The site on the ribosomal silencing factor RsfS posed a problem of mixed chemistry. Aromatic and aliphatic side chains lay among acidic and basic ones, across helices, strands and loops, so an antibody Fv had to cover nonpolar surface while accommodating charges of both signs. Every structure and every verdict on binding below came from computation, not from experiment.

The target sequence was: MKSQWIELALQAINDKLGEETSVVDVGDVIGITDHFVITCGRNTRQVRAIVEEIEDAIKKGTGPSPRRIEGLTDFKWVLMDYGDFVVHVFDLKEHEHYQLDKLWSDAPTEKIV

The starting Fv was: VH: QVQLQESGPGLVKPSETLSLTCTVSGFSISLLFWHWVRQAPGKGLEWLGVIHANRLPTYNTPFTSRLTISVDTSKNQFSLKLSSVTAADTAVYYCAREDTLGLDHWGQGTLVTVSS VL: EIVLTQSPDFQSVTPKEKVTITCRASQSVDDYLHWYQQKPDQSPKLLIKHATTLQSGIPSRFSGSGSGTDFTLTINSLEAEDAATYYCQQSYNRQFTFGQGTKLEIK

Folding the sequences together gives this model.
């Protein structure tokens, strides 16, 4: 069961041409967070654009502010913690290195086209 | 502000198990990667291992038979157990957070002495 | 195992001078090399990530360069507070390794 805010995040990702996008159901593992939303930008500039658009879209939809954002120094991996879900925005090189969606390979995952 | 703090006994007898806990505040332990690093007196840094909430830990290869790293997400803590210790395991033990492949937050360190 | 070899092991330096510390990897680590400063009786502090990215709060006199196997940490105008031991660390794989350290002392 996905948060309505995840749909706004996915729309923002699409508007900013995010790549390799997936939604991972992590509720059985983490317990206090139900979903990861994972996406990539081609470079750190696009990562910043995606992050800003996600935050703006959820705010305009009267949704919450993130509890915490990490990675704003270099925009190689930005983590946006909304509590019920966490958005991970990688540049493509860092995503390939971590393979976060494959790290959670036993969790139900929806790939976004 | 993210803070990490090591705790546990400062003195351990040879052949026994060294046990430490890192308590994390200001950040959910489930979201990133968490490391143990040690430093023998007068020596360099030695990486011990890493844990992620959803995966088995990875250990520095020479430690695989003696080292156990575990996570307790309900307490926001991760732990280290090193079995069959000798004087060579006397060191300052640090816990650290990995963010984008760098260890950006460290505990203050706790000295563990292995002695009779 | 990826071995990191730092040079020099020790250097006694005069304030205001330029200091260069090198780190050589036994195989390519791309840009997955990071630099730490450790002052006596303190925890290590991350200075530079990914060979060149200066971390927040670190003075601009510190810089990093290199990729592949050869990396350099530079302190352009040494200050007394920079007396410390410096470590490189690679994260190219999940078997993280540190260099042996370079100790800088003030003359």
């Amino acid at each position: 069961m996905k948060s309505q805010w995840i749909e706004l995040a996915l729309q923002a990702i699409n508007d900013k041409l995010g790549e390799e996008t997936s939604v991972v159901d992590v509720g059985d593992v983490i317990g206090i967070t139900d979903h990861f939303v994972i996406t990539c930008g081609r470079n750190t500039r696009q990562v910043r654009a995606i992050v800003e658009e996600i935050e703006d879209a959820i705010k305009k939809g009267t949704g919450p502010s993130p509890r915490r954002i990490e990675g704003l120094t270099d925009f190689k991996w930005v983590l946006m913690d909304y509590g019920d879900f966490v958005v991970h925005v990688f540049d493509l090189k860092e995503h390939e290195h971590y393979q976060l969606d494959k790290l959670w390979s036993d969790a139900p995952t929806e790939k976004i086209v | 502000q993210v803070q990490l703090q090591e705790s546990g006994p400062g003195l351990v007898k040879p052949s026994e198990t060294l046990s430490l806990t890192c308590t994390v505040s200001g950040f959910s332990i489930s979201l990133l990667f968490w490391h143990w690093v040690r430093q023998a007196p007068g020596k360099g840094l030695e990486w011990l291992g890493v844990i992620h909430a959803n995966r088995l830990p990875t250990y520095n290869t020479p430690f695989t038979s003696r080292l156990t790293i575990s996570v307790d997400t309900s307490k926001n803590q991760f732990s280290l157990k090193l079995s069959s210790v000798t004087a060579a395991d006397t060191a300052v033990y640090y816990c650290a957070r990995e963010d984008t492949l760098g260890l950006d937050h460290w505990g203050q360190g706790t000295l563990v002495t292995v002695s009779s | 195992e990826i071995v990191l070899t730092q040079s020099p092991d020790f250097q006694s330096v005069t304030p205001k001078e330029k200091v260069t510390i090198t780190c050589r990897a036994s195989q390519s680590v791309d840009d997955y090399l990071h630099w730490y400063q450790q002052k006596p009786d303190q925890s290590p502090k991350l200075l530079i990530k990914h060979a060149t990215t200066l971390q927040s709060g670190i003075p601009s006199r510190f810089s990093g360069s290199g990729s592949g196997t050869d990396f350099t940490l530079t302190i352009n105008s040494l200050e007394a507070e920079d007396a410390a031991t410096y470590y490189c660390q690679q994260s190219y794989n999940r078997q993280f390794t540190f260099g042996q350290g370079t100790k800088l002392e003030i003359k």

Residues were numbered sequentially along each chain. Each variant was compared with the parent sequence, the best design at that point.

Under the edit D to Y at position 31 of the light chain, in CDR-L1, predicted affinity fell. Light D31 had formed a salt bridge with target K93, which a neutral tyrosine could not replace. The variant could not be placed reliably on the target, so this explanation remained tentative.

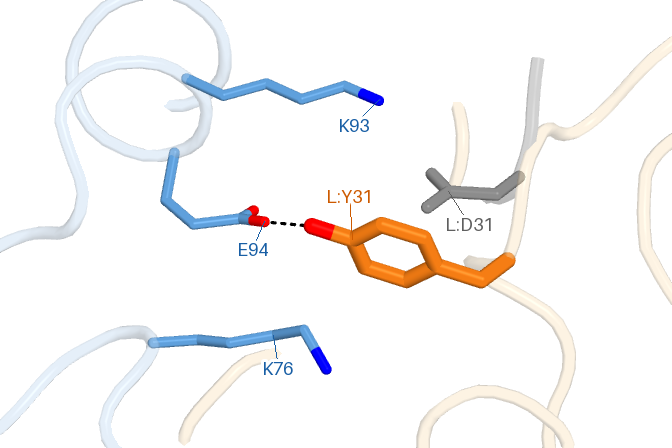
Light D to Y at position 31, with the old side chain in gray, the new one in orange and target K76, K93 and E94 in blue. Each close-up shows one of several predicted models, with close polar atoms joined by dashes; the text goes by what most predictions agree on, which may be fewer bonds.

The variant with A to N at position 53 of the heavy chain, in CDR-H2, was predicted to bind more tightly than the parent sequence. Alanine had made no steady contact, whereas the longer asparagine rested against target W104. Heavy H52 also gained a hydrogen bond to that tryptophan and, with heavy F33, reached target L100. These gains apparently outweighed losses elsewhere, including the salt bridge from light K49 to target D74, and the edit was carried forward.

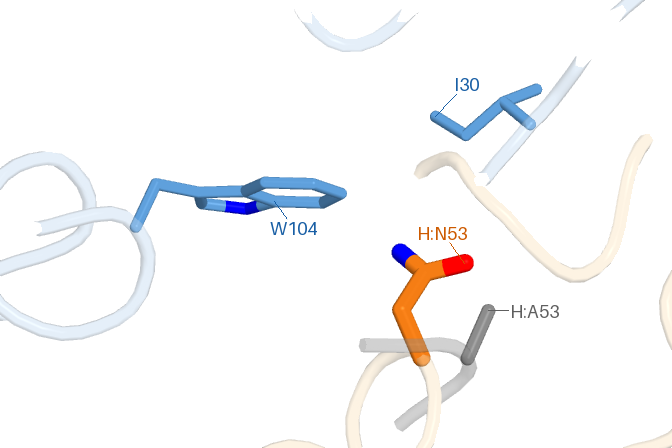
Heavy A to N at position 53, with target I30 and W104.

The mutant with E to I at position 98 of the heavy chain, in CDR-H3, was expected to bind far less avidly than the parent sequence. The glutamate had lain against target Y98 and formed a hydrogen bond with it. Isoleucine could not supply that bond, a plausible cause, although no dependable model of the complex emerged.

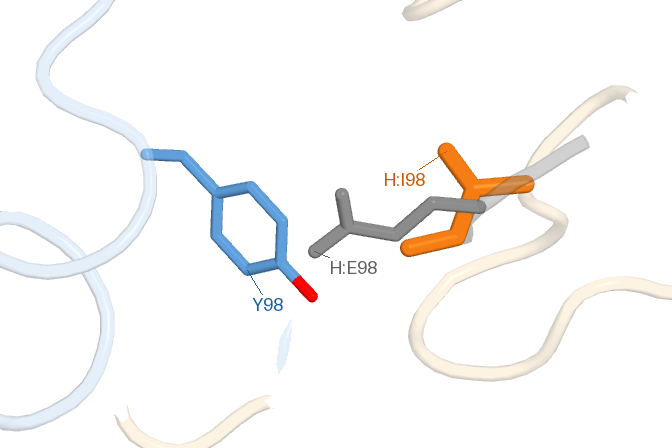
Heavy E to I at position 98, beside target Y98.

According to the model, H to Y at position 52 of the heavy chain, in CDR-H2, likely enhanced binding greatly. Histidine had touched target L100 and W104, with a hydrogen bond to the latter. Tyrosine kept these interactions and added target L103, suggesting that its larger ring filled this nonpolar helical patch better. Heavy F33 lost target L100, but light K49 regained its salt bridge. The edit was retained.

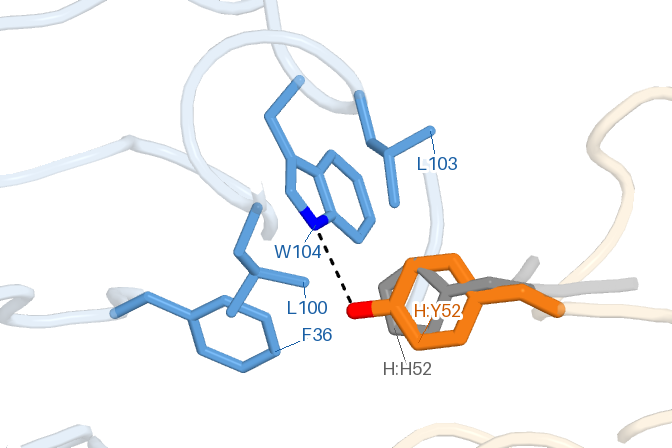
Heavy H to Y at position 52, among target F36, L100, L103 and W104.

With S to G at position 28 of the heavy chain, in CDR-H1, computed affinity hardly moved. Serine had only grazed target I32 and glycine made no lasting contact, so there was probably little to lose. The parent sequence kept its serine.

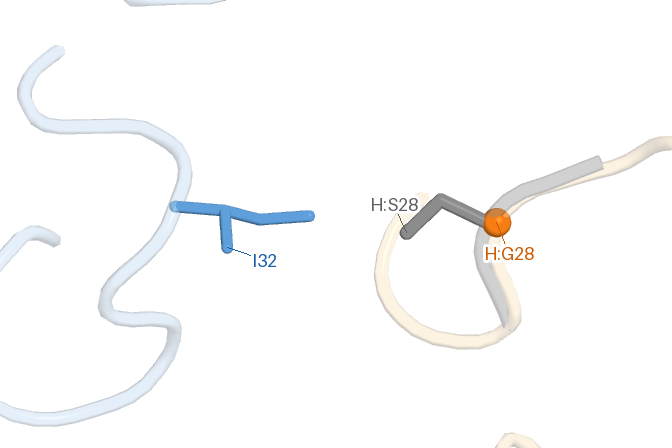
Heavy S to G at position 28, near target I32.

Set against the parent sequence, the variant with L to N at position 31 of the heavy chain was predicted to bind far more weakly. This CDR-H1 leucine had nestled against target F36, L79, D81 and V86, of which asparagine retained only L79. A polar amide was presumably a poor match for this largely hydrophobic strand surface.

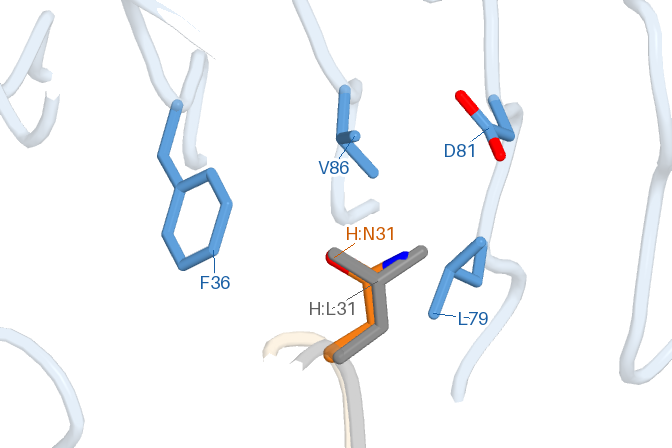
Heavy L to N at position 31, with target F36, L79, D81 and V86.

The mutant carrying R to E at position 97 of the heavy chain, in CDR-H3, was expected to hold the target much less tightly. Arginine had formed a salt bridge with target E70, while glutamate found no steady partner. Reversing the charge probably removed an important attraction to that acid.

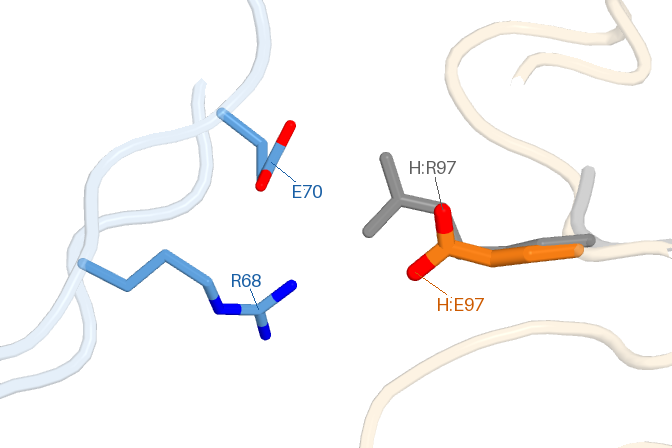
Heavy R to E at position 97, with target R68 and E70.

The model indicated that R to Y at position 55 of the heavy chain, in CDR-H2, likely diminished binding sharply. Both residues touched target W104 and hydrogen-bonded to the backbone of target L103, but only arginine paired with target D106. Tyrosine's new contact with target V29 seemingly could not repay the loss of that salt bridge, and heavy S30 and T100 lost contacts as well.

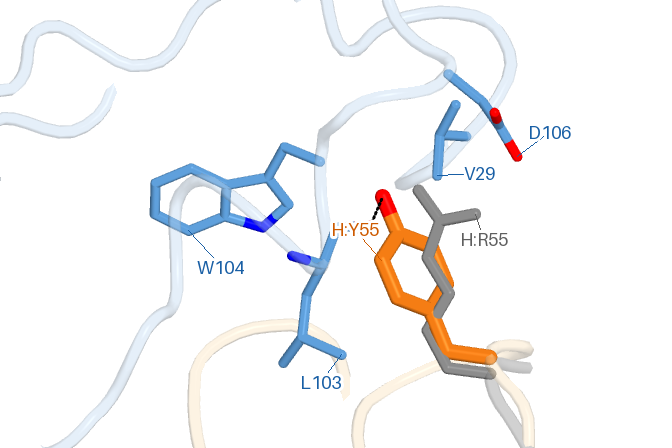
Heavy R to Y at position 55, with target V29, L103, W104 and D106.

Under F to Y at position 33 of the heavy chain, in CDR-H1, predicted affinity dropped steeply. Phenylalanine had sat among target W77, Y98 and L103. An added hydroxyl may have been hard to bury there, but the variant's placement was too uncertain to show this.

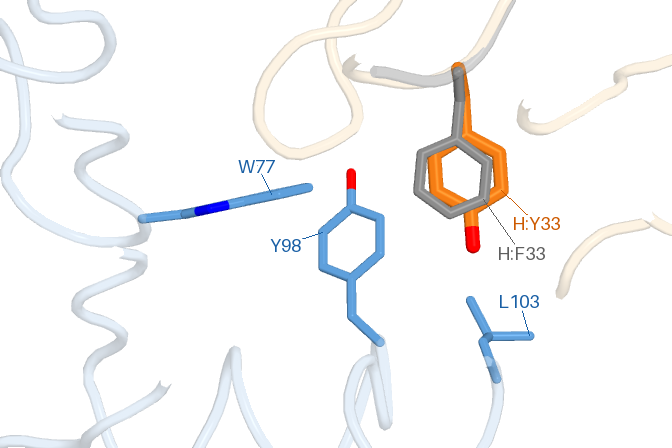
Heavy F to Y at position 33, laid onto the parent's pose, with target W77, Y98 and L103.

The variant with T to R at position 100 of the heavy chain, in CDR-H3, was modelled as a weaker binder than the parent sequence. Threonine had rested on target K76 and E94. Arginine instead reached target G71 and W77, hydrogen-bonded to the latter's backbone and paired with target D74. Light K49 lost its own bridge to that aspartate, so the edit may simply have exchanged one ion pair for another while giving up threonine's contacts.

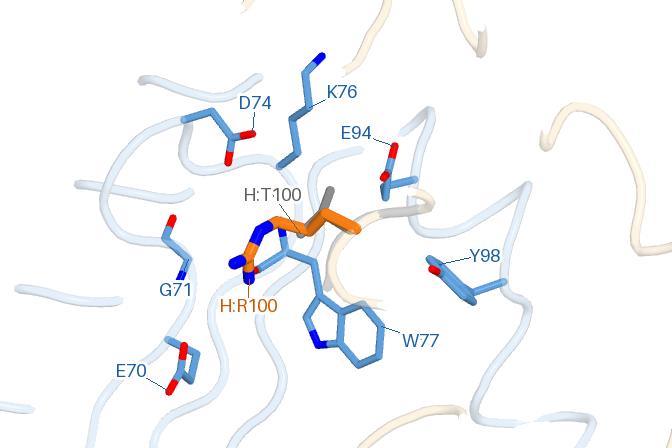
Heavy T to R at position 100, with target G71, D74, K76, W77 and E94.

The mutant with Y to L at position 52 of the heavy chain was expected to bind far less avidly. Leucine merely brushed target L100, L103 and W104, where tyrosine had packed, and the hydrogen bond to target W104 disappeared. Together with the histidine result, this suggested that the position needed both the reach of a ring and a hydrogen-bonding group.

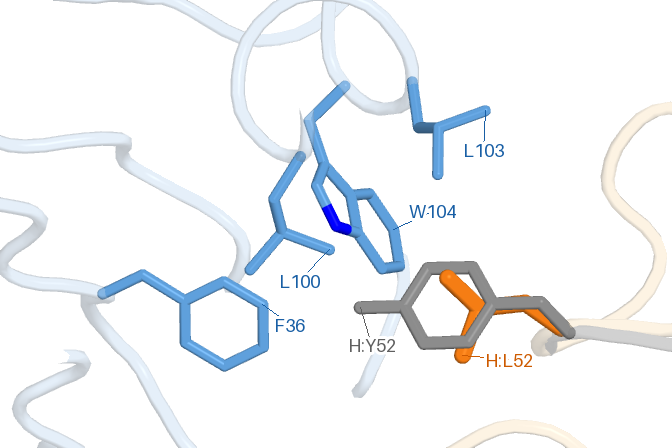
Heavy Y to L at position 52, among target F36, L100, L103 and W104.

By the model's account, H to K at position 50 of the light chain, in CDR-L2, likely reduced binding. Histidine had leaned on target K76 and hydrogen-bonded to target E94. Lysine made a salt bridge with that glutamate, but brought positive charge close to target K76 and K93. Repulsion probably outweighed the gain, compounded by lost contacts at heavy T100 and light K49.

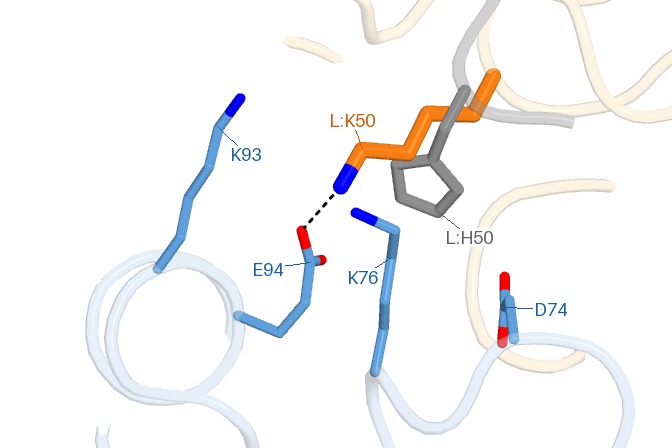
Light H to K at position 50, with target D74, K76, K93 and E94.

Under Q to G at position 55 of the light chain, in CDR-L2, predicted affinity stayed about level. Glutamine's glancing contact with target T73 vanished, apparently at little cost. The edit was not kept.

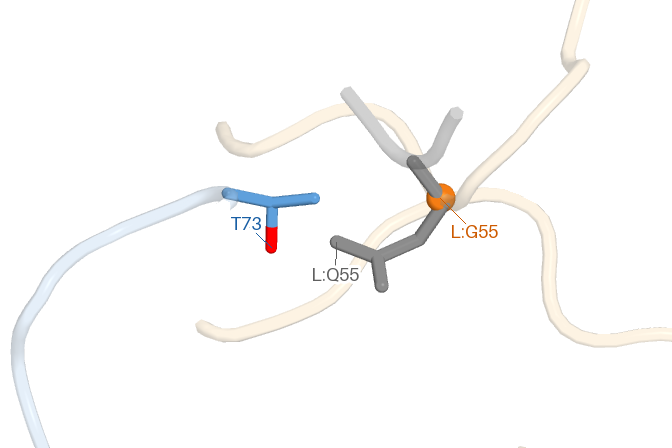
Light Q to G at position 55, near target T73.

Compared with the parent sequence, the variant with D to F at position 99 of the heavy chain was predicted to bind more tightly. This CDR-H3 aspartate had sat near the like charge of target E70, whereas phenylalanine lay against target E70, G71, W77 and L79. Relief of repulsion and new packing probably both contributed, although heavy F33 lost target W77 and light K49 lost its salt bridge. The edit was carried forward.

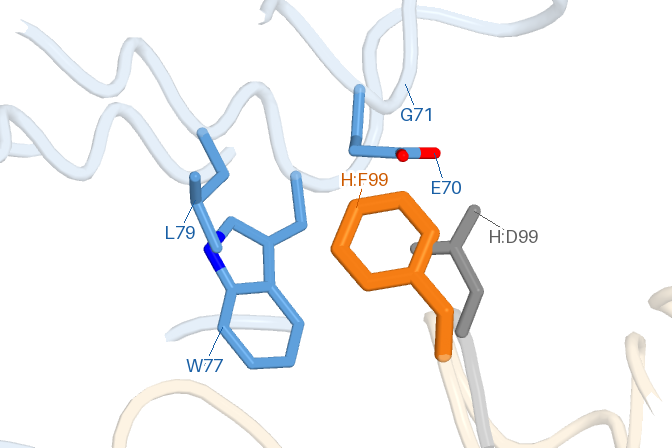
Heavy D to F at position 99, with target E70, G71, W77 and L79.

The mutant with L to Y at position 101 of the heavy chain, in CDR-H3, was expected to bind less avidly. Tyrosine preserved leucine's contacts with target H97 and Y98 and added a hydrogen bond to the backbone of target H97, so its own contacts did not explain the decline. Neighbouring heavy T100 lost target K76 and E94, perhaps because the bulkier ring shifted the loop.

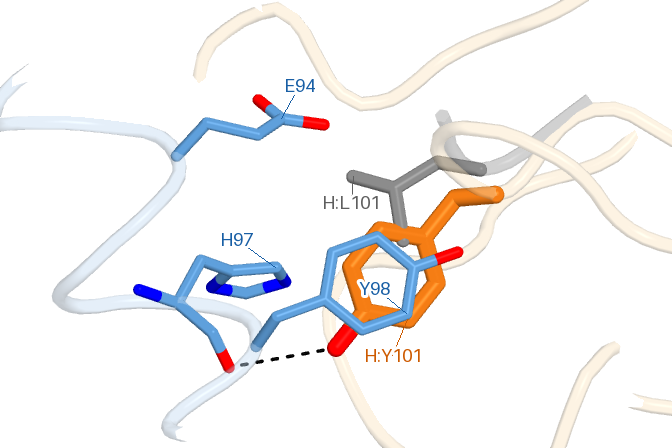
Heavy L to Y at position 101, with target E94, H97 and Y98.

The best design therefore combined three heavy-chain edits: H to Y at position 52, A to N at position 53 and D to F at position 99. It was predicted to bind far better than the start, with a confidently modelled interface.

Its sequence was: VH: QVQLQESGPGLVKPSETLSLTCTVSGFSISLLFWHWVRQAPGKGLEWLGVIYNNRLPTYNTPFTSRLTISVDTSKNQFSLKLSSVTAADTAVYYCAREFTLGLDHWGQGTLVTVSS VL: EIVLTQSPDFQSVTPKEKVTITCRASQSVDDYLHWYQQKPDQSPKLLIKHATTLQSGIPSRFSGSGSGTDFTLTINSLEAEDAATYYCQQSYNRQFTFGQGTKLEIK

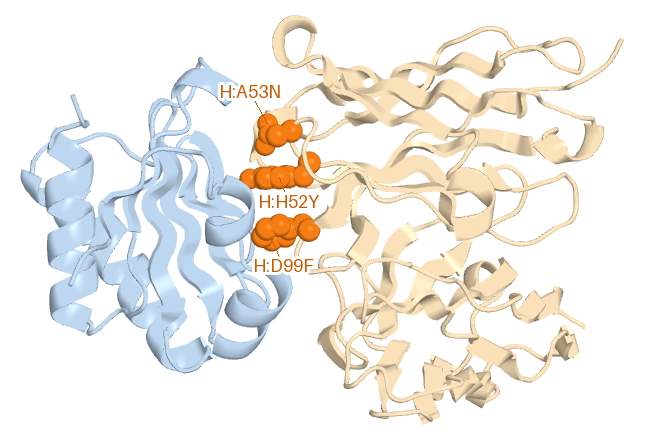
The final complex, with the target in pale blue, the binder in pale orange and side chains that differ from the start as orange spheres.

Overall, the predictions favored nonpolar side chains at heavy L31, F33 and F99 over the target's strands and adjoining helical surface, with heavy Y52 and N53 against target W104. They also favored specific polar partners: heavy E98 for target Y98, heavy R97 and R55 for target E70 and D106 respectively, and light D31 for target K93. Heavy position 28 and light position 55 tolerated glycine without benefit. The changes to avoid were removing those polar partners, adding polarity at heavy 31 or 33, replacing the ring at heavy 52 with leucine, placing a positive charge at light 50 beside the target's lysines, and enlarging heavy T100 or L101, even when the larger residue made new contacts of its own.